# Reading an antibody interface on a plant RNA helicase

The target was an ATP-dependent RNA helicase from a flowering plant (Mesangiospermae), possibly just one domain of it. The site comprised helical surfaces spanning Tyr37 to Glu53 and Val80 to Lys86, with neighboring loops.

Target sequence: MDGIKDLDLENMDEFQVRSIPPLLDGKDVFRVVGTHYSENVGFLVPAVELLYEQCFTPSDGTGVVIICPTRKLASQAHTVAQNLLKYHTQTLGLVGGGATRMEEAGDLVKGVNLLVATPRRLLYHLQNTKGFIYKSLKAVAASFFLRDP

The binder was an antibody Fv with this starting sequence: VH: DVQLQESGPSLVKPSQTLSLTCSVTGDSITRGLWSWIRKFPGNRLEYMGYVNFKGDTFYNPSLKSRISITRDTSKNQYYLDLNSVTTEDTATYYCANYIDKYWGQGTLVTVSA VL: DIVLTQSPATLSVTPGNSVSLSCRASQSVEFLLHWYQQKSHESPRLLIKYASFRQSGIPSRFSGSGSGTDFTLSINSVETEDFGMYFCQQLKNDPFTFGGGTKLEIK

Predicted structure:
């Protein structure tokens, strides 16, 4: 929790997003490096398996957060996660994908095990959404495009 | 550790109903998706259907209305009924959790007069 | 139904050599494809989830690749315990169909 609150999500650039996992003491964090669809799939599968293996329920709240730098990437990751979780009991949420803050808050309060988020909207909910449950958070991962040299 | 064990008759006469039980230990059948799969002579695998964590079922259209999959959450068991069997239903039947990596040992069911 | 076509039907290989097994889907299954090994008198054993994710306890000589309609299971430096049947299964749409299998046998 403290590691997430210490992140400057409003001002994150590509380098900071790539570096976030090593800076979160005591958390299992998966670093994402890449610019392709397969890179998004690469860390979503371990995230879903972690939540299943740890028997997450909605009352446990968020166990994995996937931070995407843009709405487009967040929506793409969310779609892949929907397919992976189609037959699972774990819950999926998306913040920063176009829904209103009120709609997102309603979802978060019900308990979201896997959360796909853009940095600014994630920060908003960490600061302002009572009932956002993340007491059992296990991992934070980031996804971004690498620019070719 | 999750374990699945099939049980039921090894011989069934044509036109009868094949009934099998899958007993699950180490996990609850109220999680994930619980399948029946069969392997014909000649190594062809057929996905027969599932019951999911909510109790909803899916049946392979190739089996039409002959198949029924049910569960008893208090016993942590789920069941296969296959009606009106023929010799073409002779196969090794497996229960499996497709979300996890666990399969039962399989049980050979022979349909013969 | 999504049809999975595995080729070749039989692969003969001398231990120590590498092989590739093909699975081709009749329509895109994205990355939703699993690979299994089945030896005589055993249940299928999951090797690779979701095209490329090797399962715990599976030797690193096994690897999976591909997406969409064209998938490959690679076995680098085949060992004698690797001989048996290999199946792919798609998880995109029910029924979750299997390929016809590839038999890996000693040359």
């Amino acid at each position: 929790m403290d590691g997430i609150k210490d992140l400057d999500l409003e001002n994150m650039d590509e380098f900071q997003v790539r570096s976030i996992p090593p800076l979160l003491d005591g958390k299992d964090v998966f670093r994402v490096v890449g610019t392709h669809y397969s890179e998004n799939v690469g860390f979503l599968v371990p995230a879903v398996e972690l939540l299943y293996e740890q028997c997450f329920t909605p009352s446990d709240g968020t166990g994995v957060v996937i931070i995407c730098p843009t709405r487009k990437l967040a929506s793409q990751a969310h779609t892949v996660a929907q397919n992976l979780l189609k037959y699972h009991t774990q819950t999926l949420g998306l913040v920063g994908g176009g829904a209103t803050r009120m709609e997102e808050a309603g979802d978060l309060v019900k308990g979201v095990n896997l959360l796909v988020a853009t940095p600014r909207r994630l920060l908003y909910h960490l600061q302002n959404t009572k009932g956002f449950i993340y007491k059992s958070l296990k991992a934070v991962a980031a996804s971004f495009f690498l620019r070719d040299p | 550790d999750v374990q699945l064990q099939e049980s039921g008759p090894s011989l069934v006469k044509p036109s009868q109903t094949l009934s099998l039980t899958c007993s699950v230990t180490g996990d609850s059948i109220t999680r994930g998706l619980w399948s029946w799969i069969r392997k014909f002579p000649g190594n062809r695998l057929e996905y027969m259907g599932y019951v999911n964590f909510k109790g909803d079922t899916f049946y392979n259209p190739s089996l039409k209305s002959r198949i029924s999959i049910t569960r008893d959450t208090s016993k942590n068991q789920y069941y296969l009924d296959l009606n009106s069997v023929t010799t073409e239903d002779t196969a090794t039947y497996y229960c499996a959790n497709y979300i996890d990596k666990y399969w039962g040992q399989g049980t050979l069911v022979t349909v013969s007069a | 139904d999504i049809v999975l076509t595995q080729s070749p039907a039989t692969l003969s290989v001398t231990p120590g050599n590498s092989v590739s097994l093909s699975c081709r889907a009749s329509q895109s299954v994205e990355f939703l494809l699993h690979w299994y090994q089945q030896k005589s008198h055993e249940s299928p054993r999951l090797l690779i989830k979701y095209a490329s994710f090797r399962q715990s306890g599976i030797p690193s000589r096994f690897s999976g690749s591909g997406s969409g309609t064209d998938f490959t299971l690679s076995i680098n430096s085949v060992e004698t315990e690797d001989f048996g049947m290999y199946f792919c299964q798609q998880l995109k749409n029910d029924p979750f169909t299997f390929g016809g299998g590839t038999k890996l046998e000693i040359k």

Heavy- and light-chain residues carry the prefixes H: and L:, target residues carry none, and numbering is sequential along each chain. All structures and effects on binding described here came from computation rather than experiment. Each trial altered the working design, meaning the best one so far, and was compared with it.

## Tyr87 and the Val45 helix

Trial 1 changed H:asparagine 52 to leucine, H:tyrosine 98 to arginine, L:phenylalanine 53 to valine and L:phenylalanine 96 to histidine. H:Asn52 had no lasting contact, H:Tyr98 and L:Phe96 lay against Tyr87, and L:Phe53 covered Val41, Gly42, Val45 and Pro46.

The combination was predicted to strengthen binding and became the working design. H:Leu52, H:Arg98 and L:His96 all met Tyr87, the histidine adding a hydrogen bond, while L:Val53 rested on Val45. Engaging both the ring and the polar atoms of Tyr87 may have contributed, but no single change could be credited.

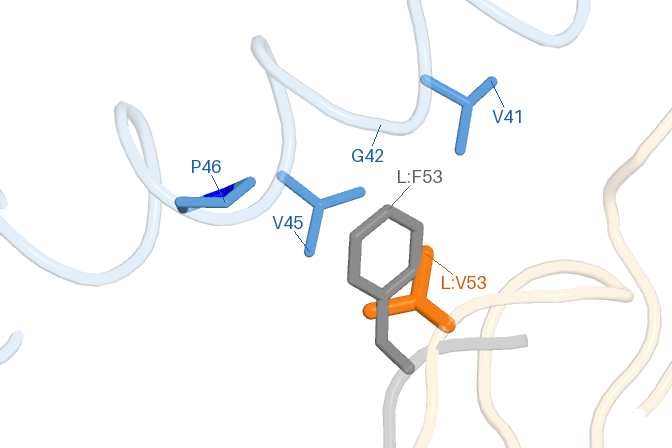
L:phenylalanine 53 to valine beside Val41, Gly42, Val45 and Pro46, with the old side chain gray, the new one orange and target residues blue. These views use one predicted model apiece and draw its polar contacts as dashes; only those that persist from model to model count as bonds in the text.

Trial 2 changed H:leucine 33 to proline, H:arginine 98 to serine, L:lysine 49 to glutamate and L:aspartate 94 to tyrosine. Both heavy-chain residues leaned on Tyr87, which L:Asp94 grazed, and the framework residue L:Lys49 formed a salt bridge with Glu49.

Binding was predicted to weaken sharply, and the set was dropped. The variant could not be placed reliably on the target. Repulsion between the new glutamate and Glu49 was one plausible cause, and a CDR-H1 loop distorted by proline was another.

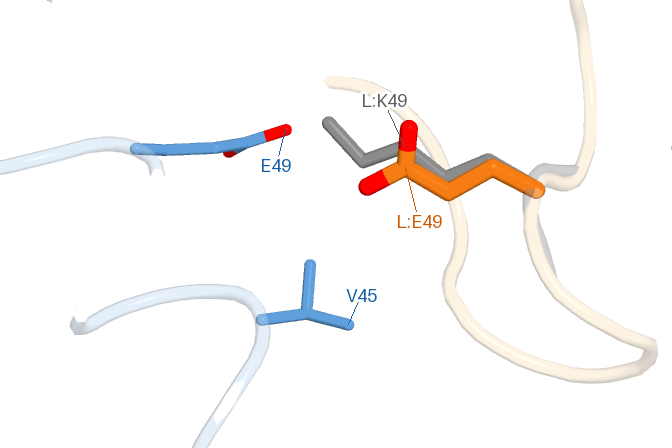
L:lysine 49 to glutamate near Val45 and Glu49, with the variant laid onto the earlier design's pose.

## CDR-H1 and Tyr52

In trial 3, the changes were H:arginine 31 to phenylalanine and H:glycine 32 to proline. The arginine lay against Tyr52 and hydrogen-bonded to its backbone, while the glycine brushed Tyr52 and Tyr87.

The pair was computed to be highly unfavorable and was set aside, with no dependable model of the complex. Phenylalanine's side chain cannot donate a hydrogen bond and proline restricts the backbone, so either could have been responsible.

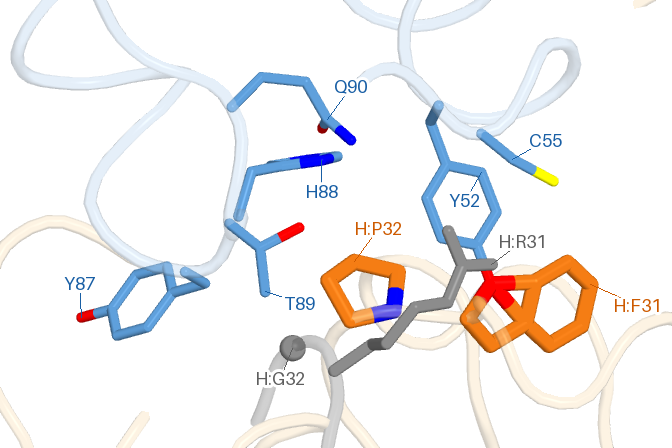
H:arginine 31 to phenylalanine and H:glycine 32 to proline, near Tyr52, Cys55 and Tyr87 through Gln90.

Trial 4 changed H:threonine 30 to alanine, at a position that only just reached Thr89. Predicted binding stayed about level, so the threonine remained. Alanine made no persistent contact, suggesting that the faint original one mattered little.

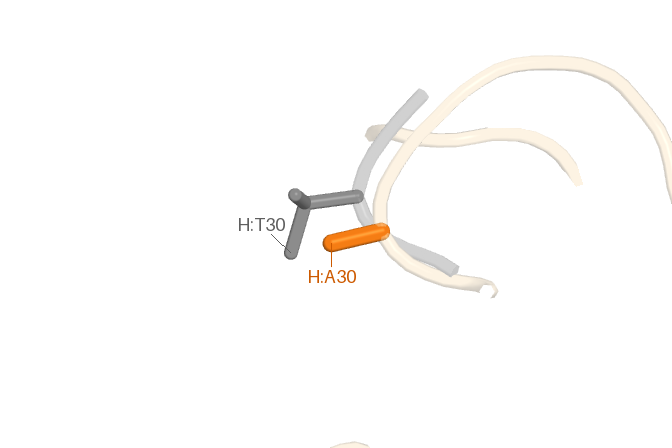
H:threonine 30 to alanine, with no target residue close enough to draw.

Trial 5 changed H:tryptophan 34 to asparagine, replacing a CDR-H1 residue with no sustained target contact. This was expected to help and was carried forward. The asparagine made no lasting contact either, so the contacts did not explain the gain.

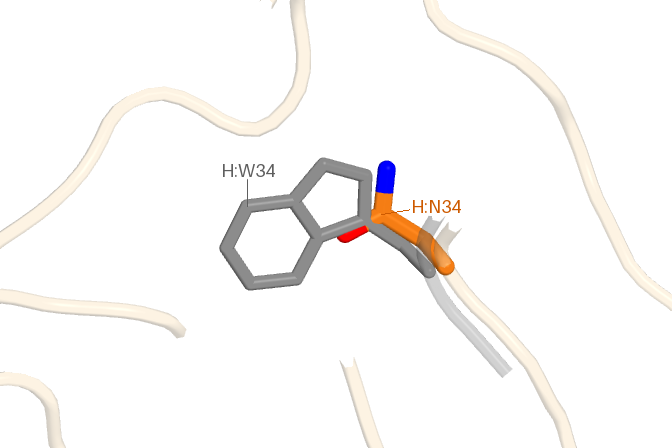
H:tryptophan 34 to asparagine, with no target residue near enough to be shown.

## From Asn83 to Tyr87

Trial 6 changed L:lysine 92 to asparagine in CDR-L3, where the lysine had skimmed Lys86. The change was predicted to diminish binding greatly and was discarded. Yet L:Asn92 hydrogen-bonded to Asn83 and made a backbone hydrogen bond with Lys86. These contacts left the loss unexplained, a reminder that extra hydrogen bonds need not improve a design.

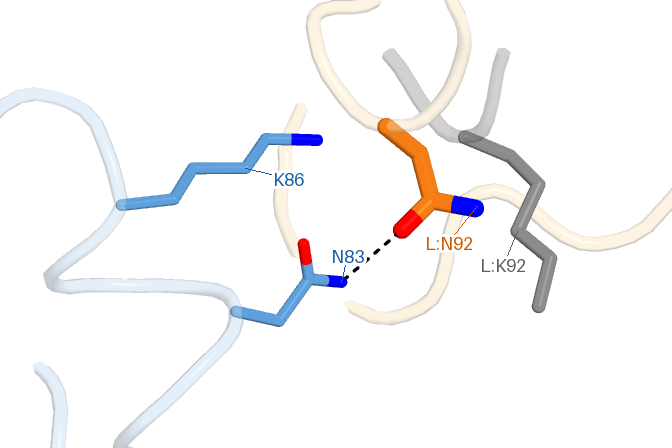
L:lysine 92 to asparagine beside Asn83 and Lys86.

Trial 7 combined H:isoleucine 99 to tyrosine, L:glutamate 30 to aspartate, L:aspartate 94 to glycine and L:histidine 96 to alanine. H:Ile99 and L:His96 sat against Tyr87, the latter with its hydrogen bond. L:Glu30 lightly touched Tyr37 and Asn83, as L:Asp94 did Tyr87.

Together these were expected to hurt badly, and none was kept. No trustworthy arrangement of the complex emerged. Alanine could not supply the histidine's hydrogen bond, and a bulky tyrosine in CDR-H3 may have crowded Tyr87.

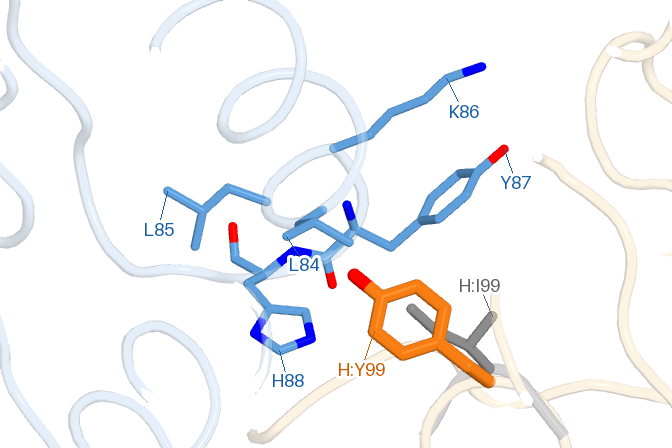
H:isoleucine 99 to tyrosine near Leu84 through His88, with the variant superimposed on the earlier design's pose.

## The flanks at Tyr52 and Tyr37

Trial 8 changed H:glycine 32 to asparagine. By then the glycine grazed only Tyr87. The computed effect was roughly neutral, and glycine stayed. The new side chain settled against Tyr52, so there appeared to be room for it, though filling that room brought no clear benefit.

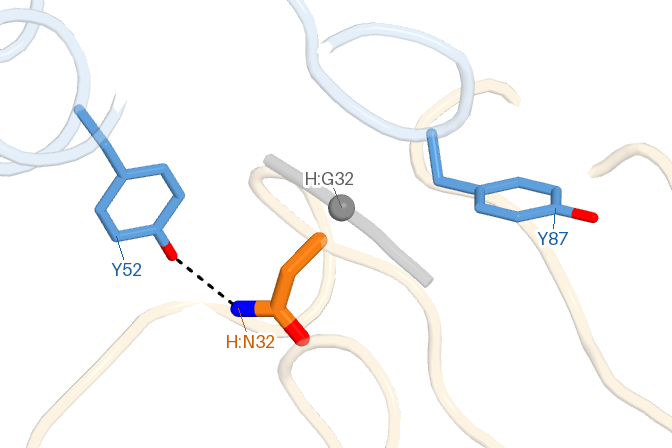
H:glycine 32 to asparagine with Tyr52 and Tyr87.

Trial 9 paired L:glutamate 30 to threonine with L:glutamine 55 to asparagine. The glutamate, in CDR-L1, had marginal contact with Tyr37 and Asn83, and the glutamine, in CDR-L2, had no regular partner on the target.

The pair was predicted to boost binding and entered the working design. L:Thr30 nestled against Tyr37, while L:Asn55 still lacked a partner. A short, uncharged side chain with a methyl group may suit the aromatic ring better than glutamate, although neither change was tested alone.

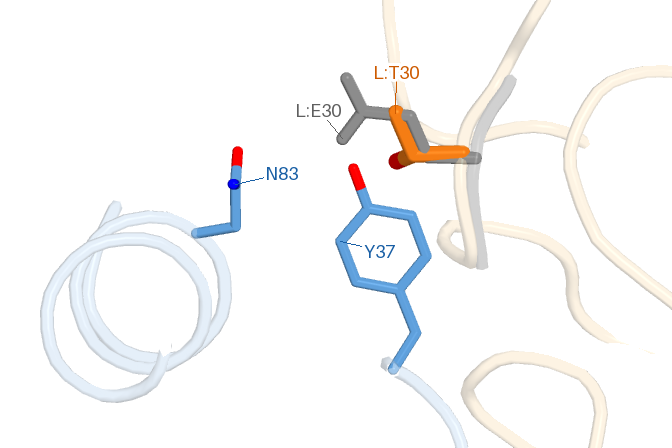
L:glutamate 30 to threonine beside Tyr37 and Asn83.

Trial 10 changed H:arginine 31 to tryptophan. The arginine now touched Cys55 as well as Tyr52 and retained its hydrogen bond to the Tyr52 backbone. Tryptophan was computed to be unfavorable and was not adopted. It contacted both residues and reached Thr89 too, but the hydrogen bond was gone. The added surface probably did not make up for that polar anchor.

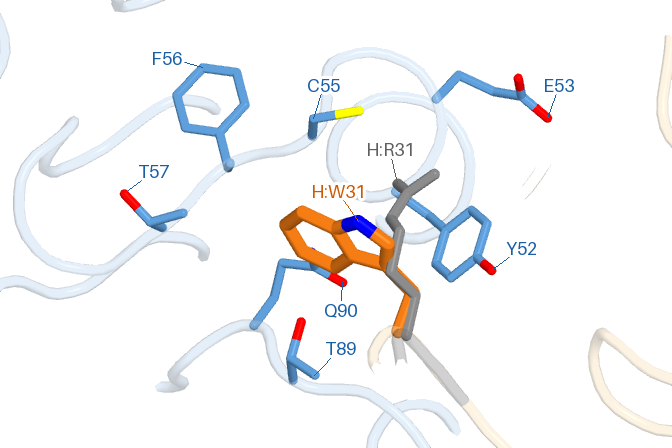
H:arginine 31 to tryptophan among target residues including Tyr52, Glu53, Cys55 and Thr89.

## Around Asn83 and Leu84

Trial 11 changed H:tyrosine 50 to arginine, H:arginine 98 to phenylalanine, L:leucine 32 to phenylalanine and L:aspartate 94 to serine. H:Tyr50 and L:Asp94 brushed Tyr87, and L:Leu32 rested on Asn83. In this working design, H:Arg98 lay against Tyr52 and formed a salt bridge with Glu53.

The set was predicted to weaken binding severely and was rejected. Its position on the target was uncertain. Removing the charge that paired with Glu53, or crowding Asn83 with a larger ring, could have contributed.

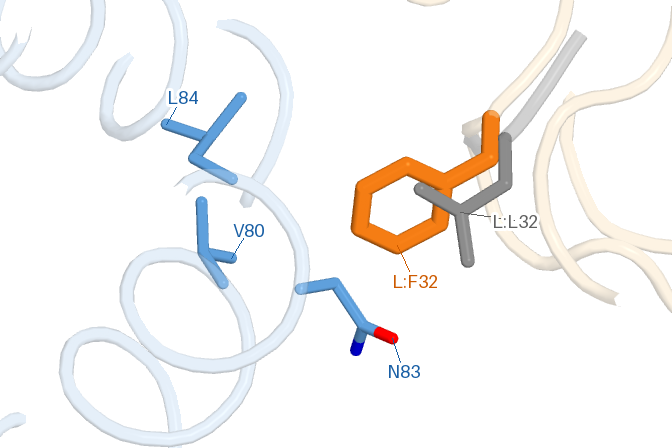
L:leucine 32 to phenylalanine near Val80, Asn83 and Leu84.

Trial 12 changed L:tyrosine 50 to aspartate in CDR-L2, where the ring had covered Val45 and Leu84. This was computed to be strongly unfavorable, so tyrosine was retained. Although no reliable complex was obtained, the likely reason was chemical: a short, charged side chain is costly to bury and cannot cover a hydrophobic patch as a ring does.

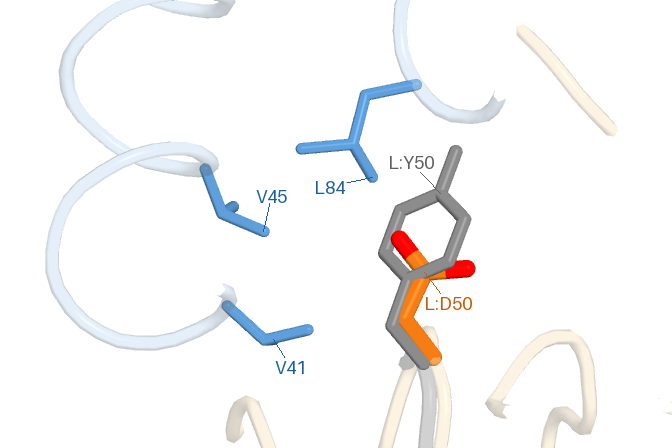
L:tyrosine 50 to aspartate near Val41, Val45 and Leu84, with the variant overlaid on the earlier design's pose.

## The Tyr87 loop and its neighboring helices

Trial 13 joined H:arginine 31 to glutamate with H:phenylalanine 53 to leucine. The arginine had engaged Tyr52 and Cys55, and the phenylalanine, in CDR-H2, had spanned Tyr87, His88 and Thr89.

The two were expected to hurt considerably and were left behind. Glutamate touched Tyr52 but lost Cys55 and the backbone hydrogen bond, and leucine reached only Thr89. Losing a hydrogen-bond donor and shrinking the cover over the loop may both have mattered.

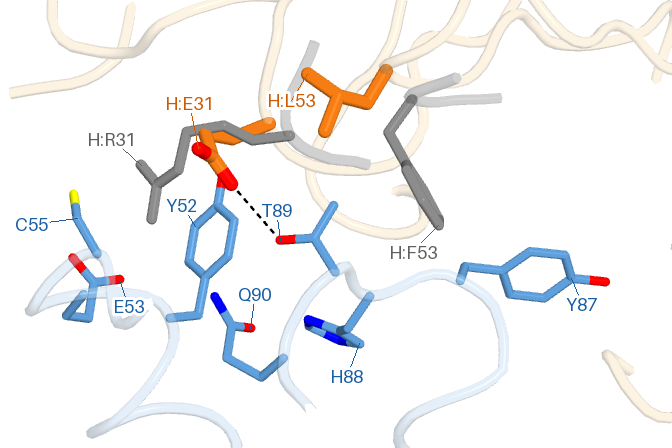
H:arginine 31 to glutamate and H:phenylalanine 53 to leucine, near Tyr52, Cys55, Tyr87, His88 and Thr89.

In trial 14, the change was H:isoleucine 99 to valine, at a CDR-H3 position lying against Tyr87. It was predicted to make little difference, and isoleucine stayed. Valine preserved the contact, which suggested that either branched hydrophobic side chain could serve.

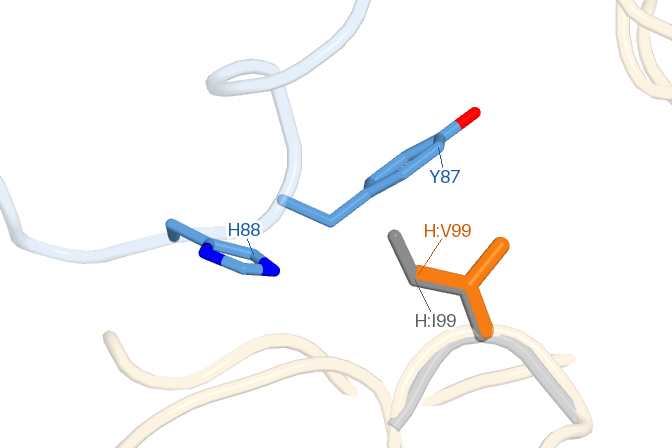
H:isoleucine 99 to valine beside Tyr87 and His88.

Trial 15 changed L:phenylalanine 31 to glycine and L:lysine 49 to arginine. The CDR-L1 phenylalanine had sat among Tyr37, Val41, Val80, Asn83 and Leu84, and the lysine had paired with Glu49.

This variant was predicted to diminish binding and was not kept. Glycine made only a backbone hydrogen bond with Tyr37. L:Arg49 maintained the salt bridge, and H:Arg98 and H:Lys101 also formed salt bridges with Glu49. The added charge pairs apparently failed to offset the lost hydrophobic packing, though the two changes were not separated.

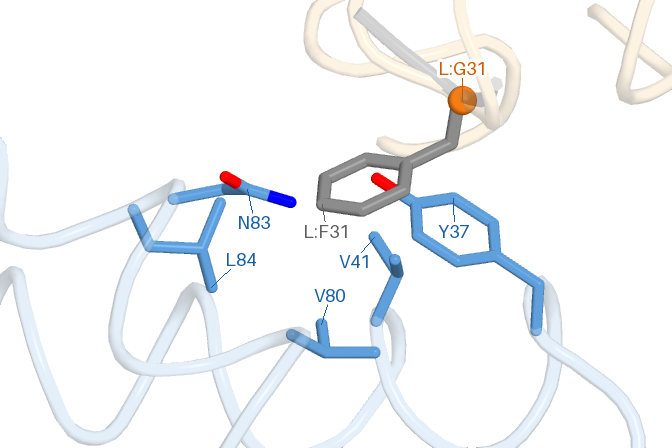
L:phenylalanine 31 to glycine amid Tyr37, Val41, Val80, Asn83 and Leu84.

Trial 16 changed H:tyrosine 50 to tryptophan in CDR-H2, where the tyrosine had only glancing contact with Tyr87. Computed binding was essentially unchanged, and the working design stood. The larger ring pressed against Tyr87, but that residue was already well surrounded and perhaps had little more to offer.

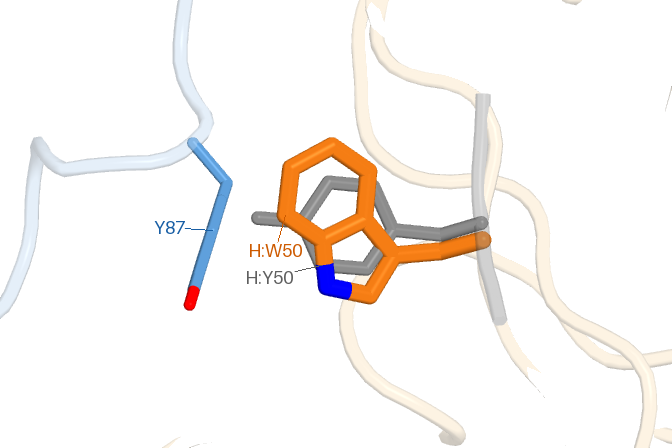
H:tyrosine 50 to tryptophan beside Tyr87.

## The whole interface

The best design overall was the one produced in trial 9: VH: DVQLQESGPSLVKPSQTLSLTCSVTGDSITRGLNSWIRKFPGNRLEYMGYVLFKGDTFYNPSLKSRISITRDTSKNQYYLDLNSVTTEDTATYYCANRIDKYWGQGTLVTVSA VL: DIVLTQSPATLSVTPGNSVSLSCRASQSVTFLLHWYQQKSHESPRLLIKYASVRNSGIPSRFSGSGSGTDFTLSINSVETEDFGMYFCQQLKNDPHTFGGGTKLEIK

Its heavy chain carried H:Asn34, H:Leu52 and H:Arg98, and its light chain carried L:Thr30, L:Val53, L:Asn55 and L:His96. Together these changes were predicted to strengthen binding greatly over the start, and the interface was modelled with confidence.

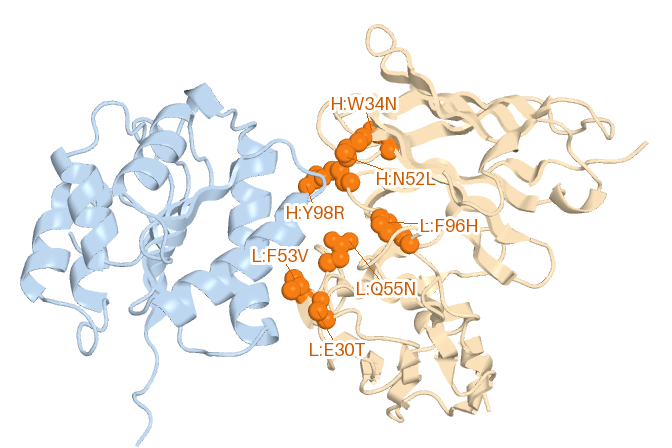
The whole final complex, with the target pale blue, the binder pale orange and side chains that differ from the start as orange spheres.

The predictions favored a binder that enclosed Tyr87 with aliphatic side chains (H:Leu33, H:Leu52 and H:Ile99, where valine also served) and a hydrogen-bonding partner, L:His96. They favored aromatic rings over the broader surfaces: L:Tyr50 on Val45 and Leu84, L:Phe31 between the helices, and H:Phe53 across Tyr87 to Thr89. Of these rings, only L:Tyr50 was tested alone.

Around that core, the preferred design had H:Arg31 hydrogen-bonding to the Tyr52 backbone, H:Asp27 hydrogen-bonding to the same residue, and a small L:Thr30 against Tyr37. The positive charges of L:Lys49 and H:Arg98 faced Glu49 and Glu53. H:Asn34 and L:Lys92 were also preferred, for reasons the contacts did not reveal.

The predictions argued against placing charge on the hydrophobic patch or trading the hydrogen bond of H:Arg31 for bulk. More tentatively, because those changes came in groups, they disfavored proline in CDR-H1, an acidic residue facing Glu49, and removal of the rings of L:Phe31 and H:Phe53. They gave no assurance that adding a contact would, by itself, improve a design.